Target, a Nitrosopumilus output domain-containing protein from Thermococcus (possibly a single domain of it): MSSAEDIVVRAVTYAVEKANPTLKNLLEFHLKTTTGKGYELAYEDPKMFKEAVSKLFGEYSGRLLEMLIISYFKEKVGLKENIEDLEDLVEYVKKIYGE

Starting binder, a nanobody (VHH): EVQLLESGGGLVQPGGSLRLSCAASGFSLDFFTMSWVRQAPGKGPEWVSGIKPGDGSTYYADSVKGRFTISRDNSKNTLYLQMNSLRAEDTAVYYCARTIKRNNMYYIDYRGQGTLVTVSS

A model of the two together, with the target as the first chain:
């Protein structure tokens, strides 16, 4: 796992655990059964990840989780720049930490 | 705001031991590969040891393998280097470094001011 992918996956899983720790396994199962991927989907295809999350939790809760992921990412890596959505987060991580 | 602060250096006799600490602030050290790098007087920097994010796999330069142990305490956001069986050639300023991986290459994006280890009789 690249550092970029690891950073994104860790930020996502941390946010899920902080929002509701009992849902981490449920979301992982949902991702695997509907897309064939686990949390790495957030890095590989953030739009598909967001779609899967919204199908499970609804669009409102999906957006709240997205905002939480961004907030925890910024805290964990020491970033002050604004990031508007998960796609932009992943592009930022690829630019600075990727490949 | 990102800061790394090394401590624990000092004067020690050959065969002795020291434990270095590196307090990280402004980021979580388990999100990065963290490294110890040393620089002996009049020499270039030498990579000593690293610990990966996640599972915490550890890596060592051949010159220190078996004598030094890198570890971390995520609850204290602190990196450690346990140095045993110290030798005169271990004399150096030891730096804690945050590294990133790009194009299968490791780069240092932050490091501390260092802590001096002197191994002498």
């Amino acid at each position: 796992m690249s550092s970029a992918e690891d950073i994104v996956v860790r930020a996502v899983t941390y946010a899920v655990e902080k929002a509701n720790p009992t849902l981490k396994n449920l979301l992982e199962f949902h991702l695997k059964t509907t897309t064939g991927k686990g949390y790495e989907l957030a890095y590989e295809d953030p739009k598909m990840f967001k779609e899967a999350v919204s199908k499970l939790f609804g669009e409102y809760s999906g957006r709240l989780l997205e905002m939480l992921i961004i907030s925890y990412f910024k805290e964990k890596v020491g970033l002050k720049e604004n990031i508007e959505d998960l796609e932009d987060l992943v592009e930022y991580v690829k630019k600075i930490y990727g490949e | 705001e990102v800061q790394l602060l090394e401590s624990g250096g000092g004067l020690v006799q050959p065969g002795g031991s020291l434990r270095l600490s590196c307090a990280a602030s402004g980021f979580s050290l388990d999100f990065f590969t963290m490294s110890w790098v040393r620089q002996a007087p009049g020499k270039g920097p030498e990579w000593v040891s690293g610990i990966k994010p996640g599972d915490g796999s550890t890596y060592y330069a051949d010159s220190v393998k078996g004598r030094f142990t890198i570890s971390r305490d995520n609850s204290k956001n602190t990196l450690y280097l346990q140095m045993n069986s110290l030798r005169a050639e271990d004399t150096a300023v030891y730096y804690c470094a945050r590294t990133i991986k790009r194009n299968n290459m490791y780069y240092i994006d932050y490091r501390g001011q260092g802590t001096l280890v002197t191994v002498s009789s």

The site is largely helical. In the binder's CDR1, F27 rests on target V77, S28 hydrogen-bonds to target K76, and D30 pairs with target R10. Binder F31 lies against target R10, A11 and K76, and binder F32 against target V77 and Y97. In CDR3, R98 hydrogen-bonds to the backbone of target V77, and I100 meets target Y97.

All structures and binding effects described here are computed, not measured. Numbering is sequential along each chain and follows no antibody scheme. Substitutions are in the binder, and each design is made from and compared with the parent, the best design so far.

In design 1, D30E/N103D compromises predicted affinity, and the parent is retained. E30 keeps the salt bridge and backbone hydrogen bond to target R10, while D103 still grazes target G98 but no longer target E99. Repulsion between D103 and that glutamate is plausible, although the two substitutions are not tested separately.

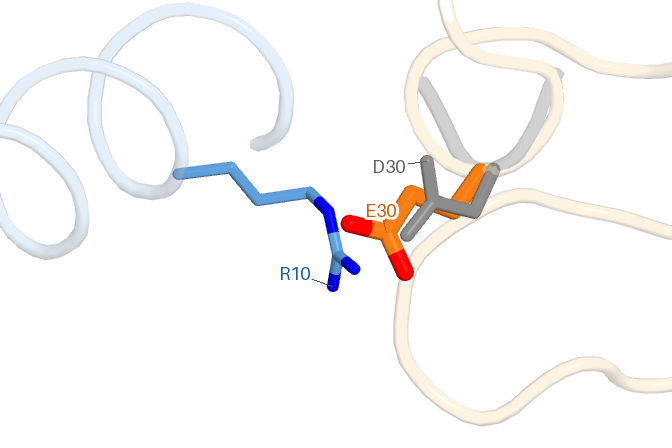
D30E beside target R10, with the old side chain in gray, the new one in orange and the target in blue. Here and below, any dashes link polar atoms that lie close in one sampled model; the text goes by what most predictions agree on, which may be fewer bonds.

Design 2, S28A/L29V/N103G, can be called about neutral for predicted binding and is not carried forward. A28 loses the serine's hydrogen bond to target K76 but preserves the packing and backbone pairing, suggesting that the hydroxyl is dispensable. Binder position 29 still has no stable contact, and position 103 remains peripheral.

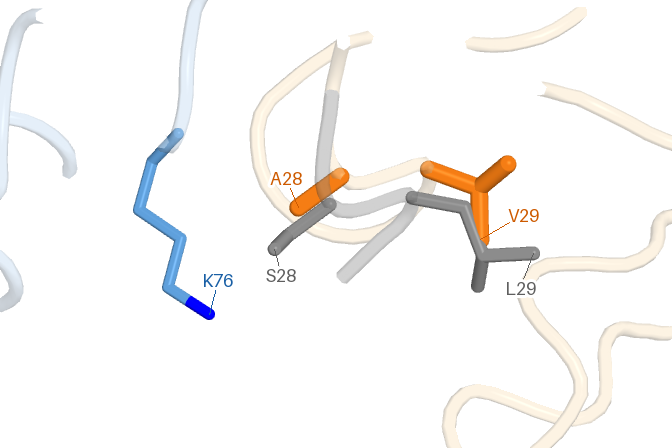
S28A/L29V, shown with target K76.

According to the model, F32T/R98Y/I100T (design 3) likely diminishes binding greatly, and the parent stands. The replaced residues supplied packing against target V77 and Y97 and a hydrogen bond to the V77 backbone. Threonines offer less nonpolar surface and tyrosine lacks arginine's guanidinium group, but the variant cannot be placed reliably, so the cause is unresolved.

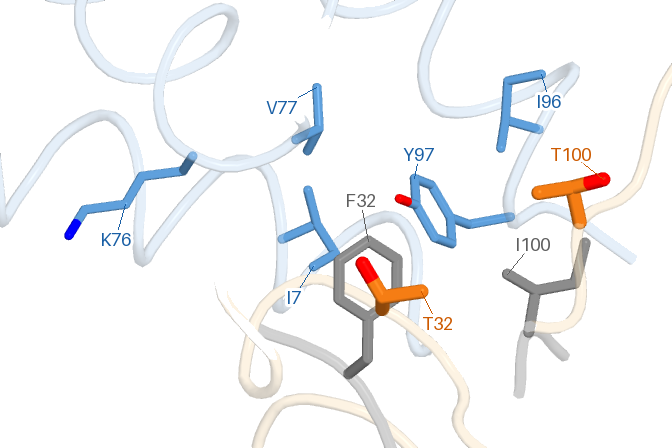
F32T/I100T, shown with target I7, K76, V77, I96 and Y97.

When F31T/F32Y/D109G is introduced (design 4), the modelled complex is far weaker, and the substitutions are dropped. No dependable binding geometry emerges. In the parent, both phenylalanines lie against the target, whereas D109 only brushes target Y97. Threonine may be too small to cover target R10, A11 and K76, though the other changes could contribute.

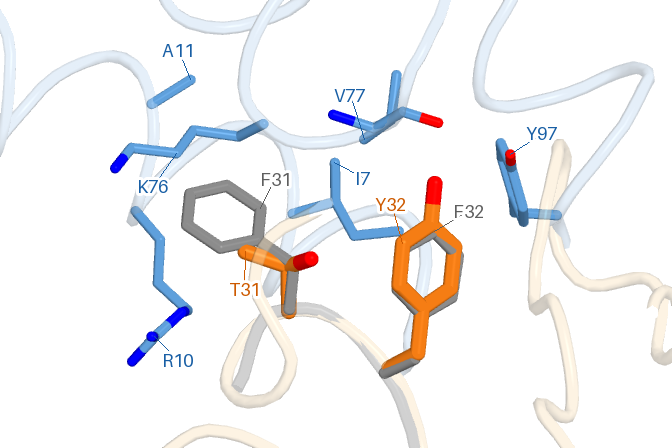
F31T/F32Y laid onto the parent's pose, with target R10, A11, K76, V77 and Y97.

With S28A/F31W/D55S installed, design 5 is expected to be a superior binder and becomes the parent. A28 retains the backbone pairing with target K76, and binder position 55 forms no lasting contact before or after. W31 occupies the phenylalanine's place against target R10, A11 and K76. Its larger ring may better cover the alanine and the aliphatic stems of the basic residues, but its effect is not isolated.

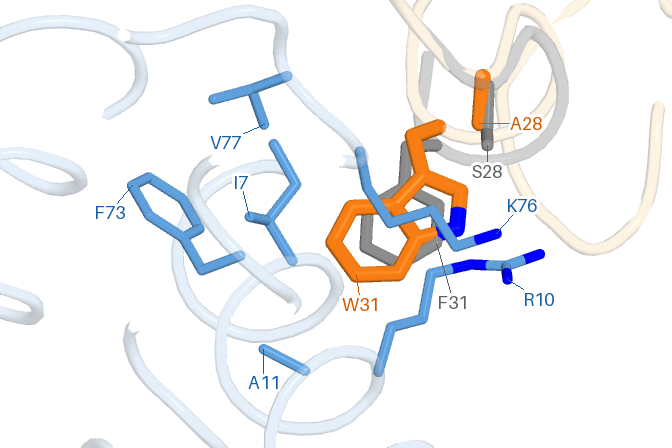
S28A/F31W, shown with target I7, R10, A11, F73, K76 and V77.

The net prediction for F27D/R102Y (design 6) is much poorer binding, so design 5 remains the parent. There, F27 covers target V77 and R102 hydrogen-bonds to the backbone of target K95. The variant has no well-defined placement. A carboxylate facing valine and the loss of arginine's long donor side chain are both possible causes.

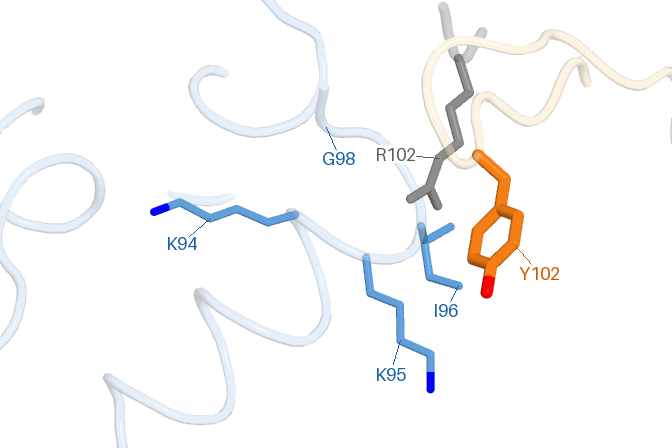
R102Y laid onto the parent's pose, with target K94, K95, I96 and G98.

In design 7, K101R/R102S/N103I lowers computed affinity and is not kept. R101 gains a main-chain hydrogen bond with target I96, where the lysine only skimmed target Y97. However, S102 loses the bond to target K95, perhaps because serine cannot reach it. Binder position 103 merely shifts its faint contact from target E99 to K95.

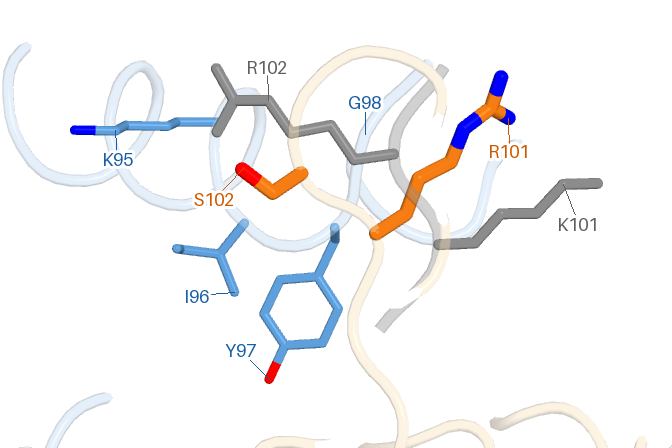
K101R/R102S with target K95, I96, Y97 and G98, the parent laid onto the new pose.

Design 8, R102Q/N103Y, counts as a loss for predicted binding, leaving the parent unchanged. Q102 leans on target K95 without the arginine's hydrogen bond, and Y103 has no stable contact. Elsewhere, binder I100 leaves target Y97, while backbone hydrogen bonds appear from binder W31 to target Y97 and from binder K101 to target I96 and G98. As in design 7, new hydrogen bonds do not ensure a better prediction.

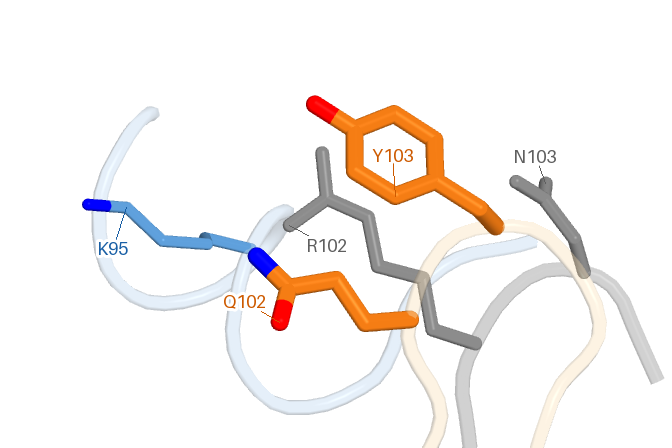
R102Q/N103Y with target K95, the parent laid onto the new pose.

The model indicates that Y106D/Y107V (design 9) likely enhances binding, and this becomes the parent. Neither position steadily engages the target, before or after. Binder W31 nevertheless gains a backbone hydrogen bond to target Y97. Binder K101 pairs with the main chain of target I96 and takes over from binder I100 against target Y97. The effect appears indirect, possibly through a change in CDR3 conformation.

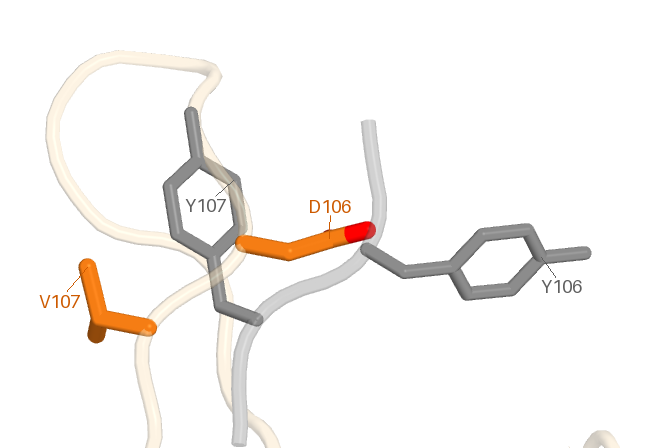
Y106D/Y107V, with no target residue near enough to be drawn.

When F27I/F32L is introduced (design 10), the predicted complex is weaker, and design 9 is retained. Both aliphatic replacements still reach target V77, but L32 loses target Y97, while binder P53 gains contact with target I7. The smaller side chains may fit around V77 less well than the rings, although either substitution could be responsible.

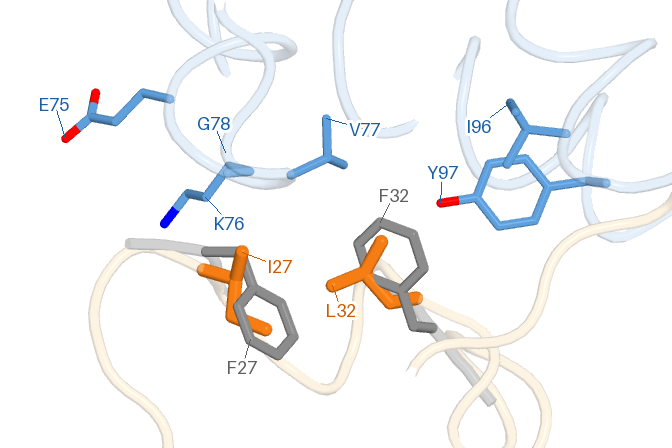
F27I/F32L, shown with target K76, V77, G78 and Y97.

With D30E/G54L/T99L installed, design 11 is predicted to be a better binder and is the new parent. G54 scarcely reached target R10, whereas L54 lies across target D6, I7 and R10, plausibly burying more of that helix. E30 keeps the salt bridge to R10 but not the backbone hydrogen bond, and binder position 99 remains without stable contact. D30E also occurs in design 1, so one substitution can accompany opposite outcomes.

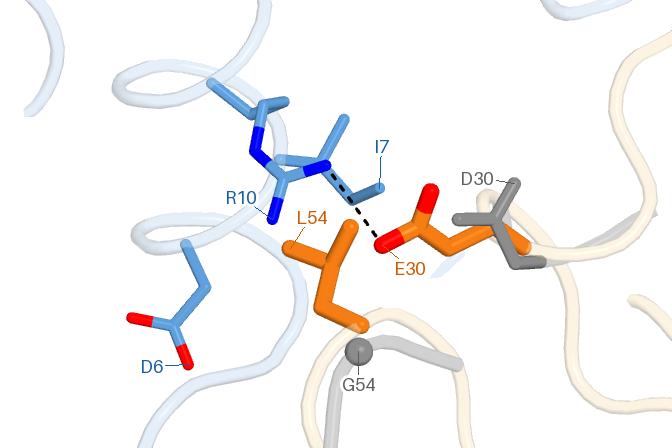
D30E/G54L, shown with target D6, I7 and R10.

Overall, K52E/M105R (design 12) leaves predicted binding essentially unaffected and is not adopted. Neither position has a persistent target contact in either form, which may explain why even a charge reversal is tolerated.

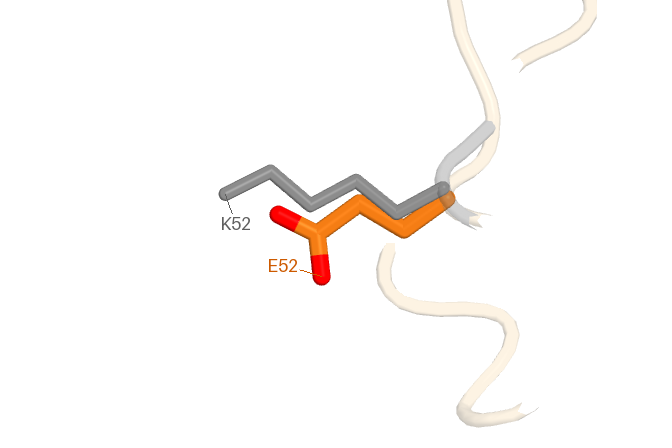
K52E, with no target residue within drawing range.

In design 13, W31F/L54G severely compromises predicted affinity, so design 11 stays the parent. F31 keeps target I7, R10 and K76 and gains V77, but gives up target A11, F73 and the backbone hydrogen bond to Y97. G54 only grazes target D6 and R10, and binder E30 loses its salt bridge. Together, the bulky tryptophan and leucine may help hold target R10 in position for that ion pair.

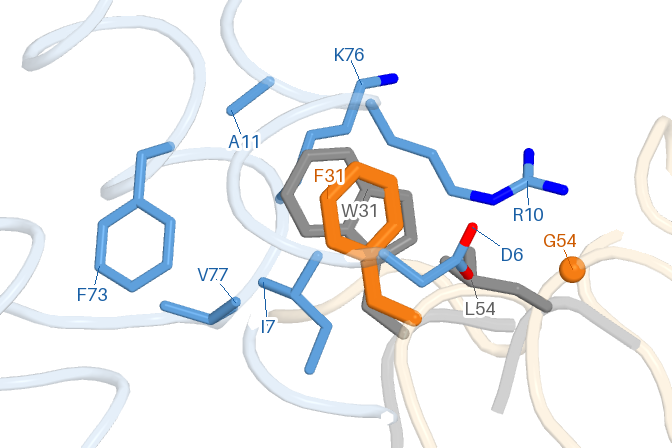
W31F/L54G, shown with target D6, I7, R10, A11, F73 and K76.

Design 14, K52R/N104G, can be considered neutral for modelled binding, and the parent is kept. Old and new residues alike lack stable target contacts, consistent with the tolerance at binder position 52 in design 12.

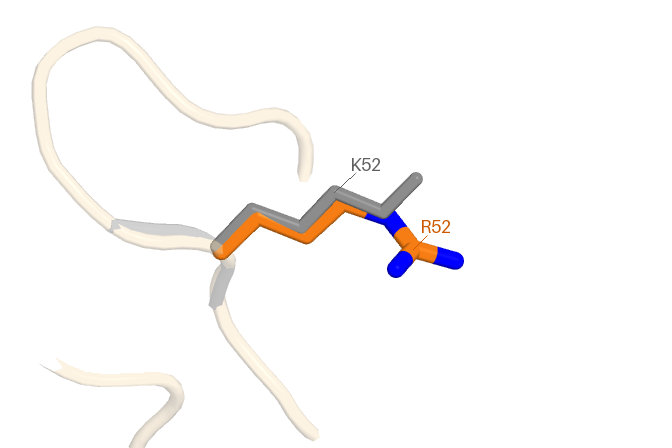
K52R, with no target residue close enough to appear.

By the model's account, L29I/F32S (design 15) likely enhances binding, and both substitutions pass into the parent. Binder position 29 has no steady contact as either residue, and S32 gives up the phenylalanine's packing against target V77 and Y97. The contacts do not explain the gain, but the result indicates that a ring at binder position 32 is unnecessary in this background.

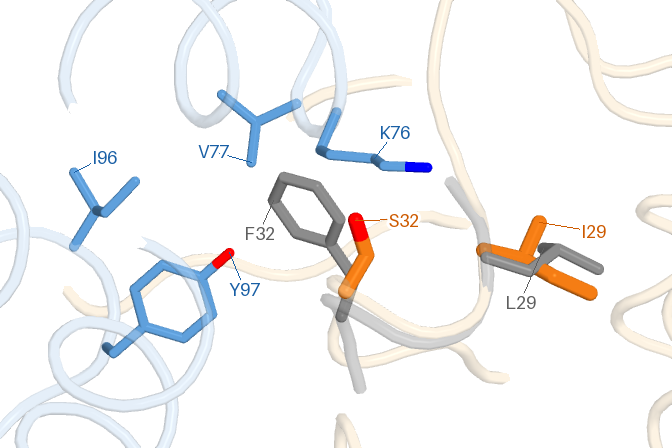
L29I/F32S, shown with target K76, V77, I96 and Y97.

When A28V/E30Q is introduced (design 16), the computed complex is far weaker, and design 15 is retained. V28 preserves the backbone pairing and packing with target K76, whereas Q30 exchanges the salt bridge to target R10 for a marginal contact. Glutamine resembles glutamate in size, so the lost charge is the likelier cause, although a cost from the branched valine is not excluded.

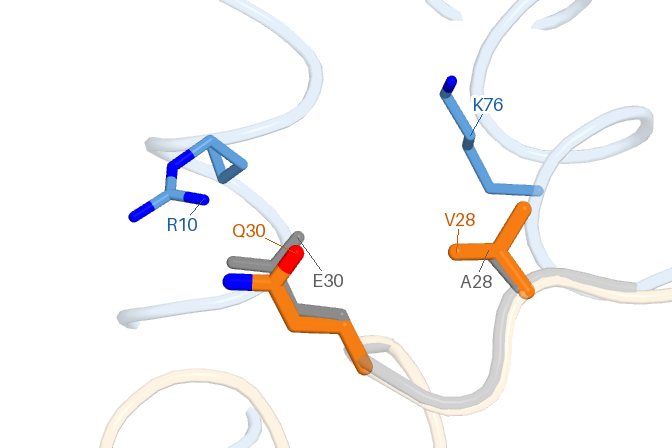
A28V/E30Q, shown with target R10 and K76.

With E30D/W31F installed, design 17 is expected to be an inferior binder and is set aside. D30 loses the salt bridge to target R10. F31 keeps the backbone hydrogen bond to target Y97 but trades target A11 and F73 for Y72 and V77. Aspartate does pair with R10 in the starting design, so any need for glutamate's reach probably depends on the surrounding residues.

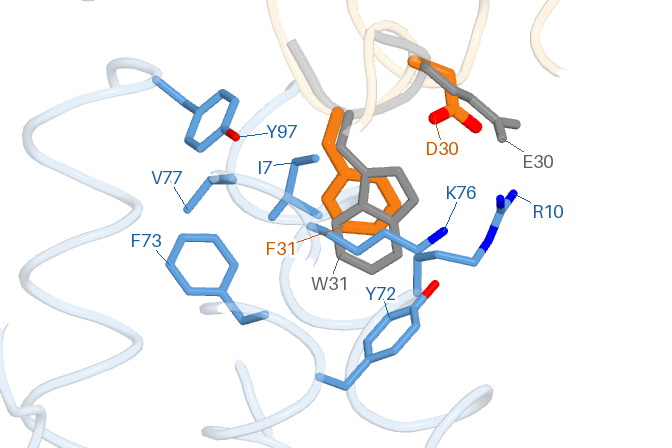
E30D/W31F, shown with target R10, Y72, F73, K76, V77 and Y97.

The best design overall is design 15, which carries S28A/L29I/D30E/F31W/F32S/G54L/D55S/T99L/Y106D/Y107V. It is predicted to bind far better than the starting nanobody, and its interface is modelled with confidence.

Its sequence is: EVQLLESGGGLVQPGGSLRLSCAASGFAIEWSTMSWVRQAPGKGPEWVSGIKPLSGSTYYADSVKGRFTISRDNSKNTLYLQMNSLRAEDTAVYYCARLIKRNNMDVIDYRGQGTLVTVSS

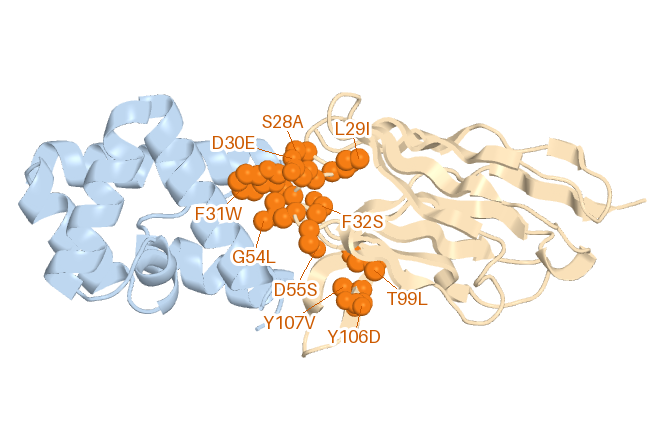
The whole final complex, with the target in pale blue, the binder in pale orange and side chains that differ from the start as orange spheres.

For this target, the predictions favor large nonpolar side chains around R10, with an acidic partner for its charge. Binder W31 covers target I7, R10, A11, F73 and K76, binder L54 covers target D6, I7 and R10, and binder E30 supplies the salt bridge. At the neighboring patch, the favored binder has an aromatic F27 on target V77, R98 bonded to the V77 backbone, and a small residue at position 28 whose main chain pairs with target K76. Binder P53, I100 and K101 complete the interface along target I96 to G98, with K101 contributing both packing and a backbone hydrogen bond. Binder I29, S32, D106 and V107 accompany predicted gains without steady contacts, while position 52 tolerates either charge.

Because every design combines substitutions, these individual preferences are inferences. With that limit, the predictions argue against shrinking binder positions 31 and 54, neutralizing position 30, or replacing F27 or R98. They also favor keeping R102, since every design that replaces it fares worse, even though it is not among the main contacts of the final complex.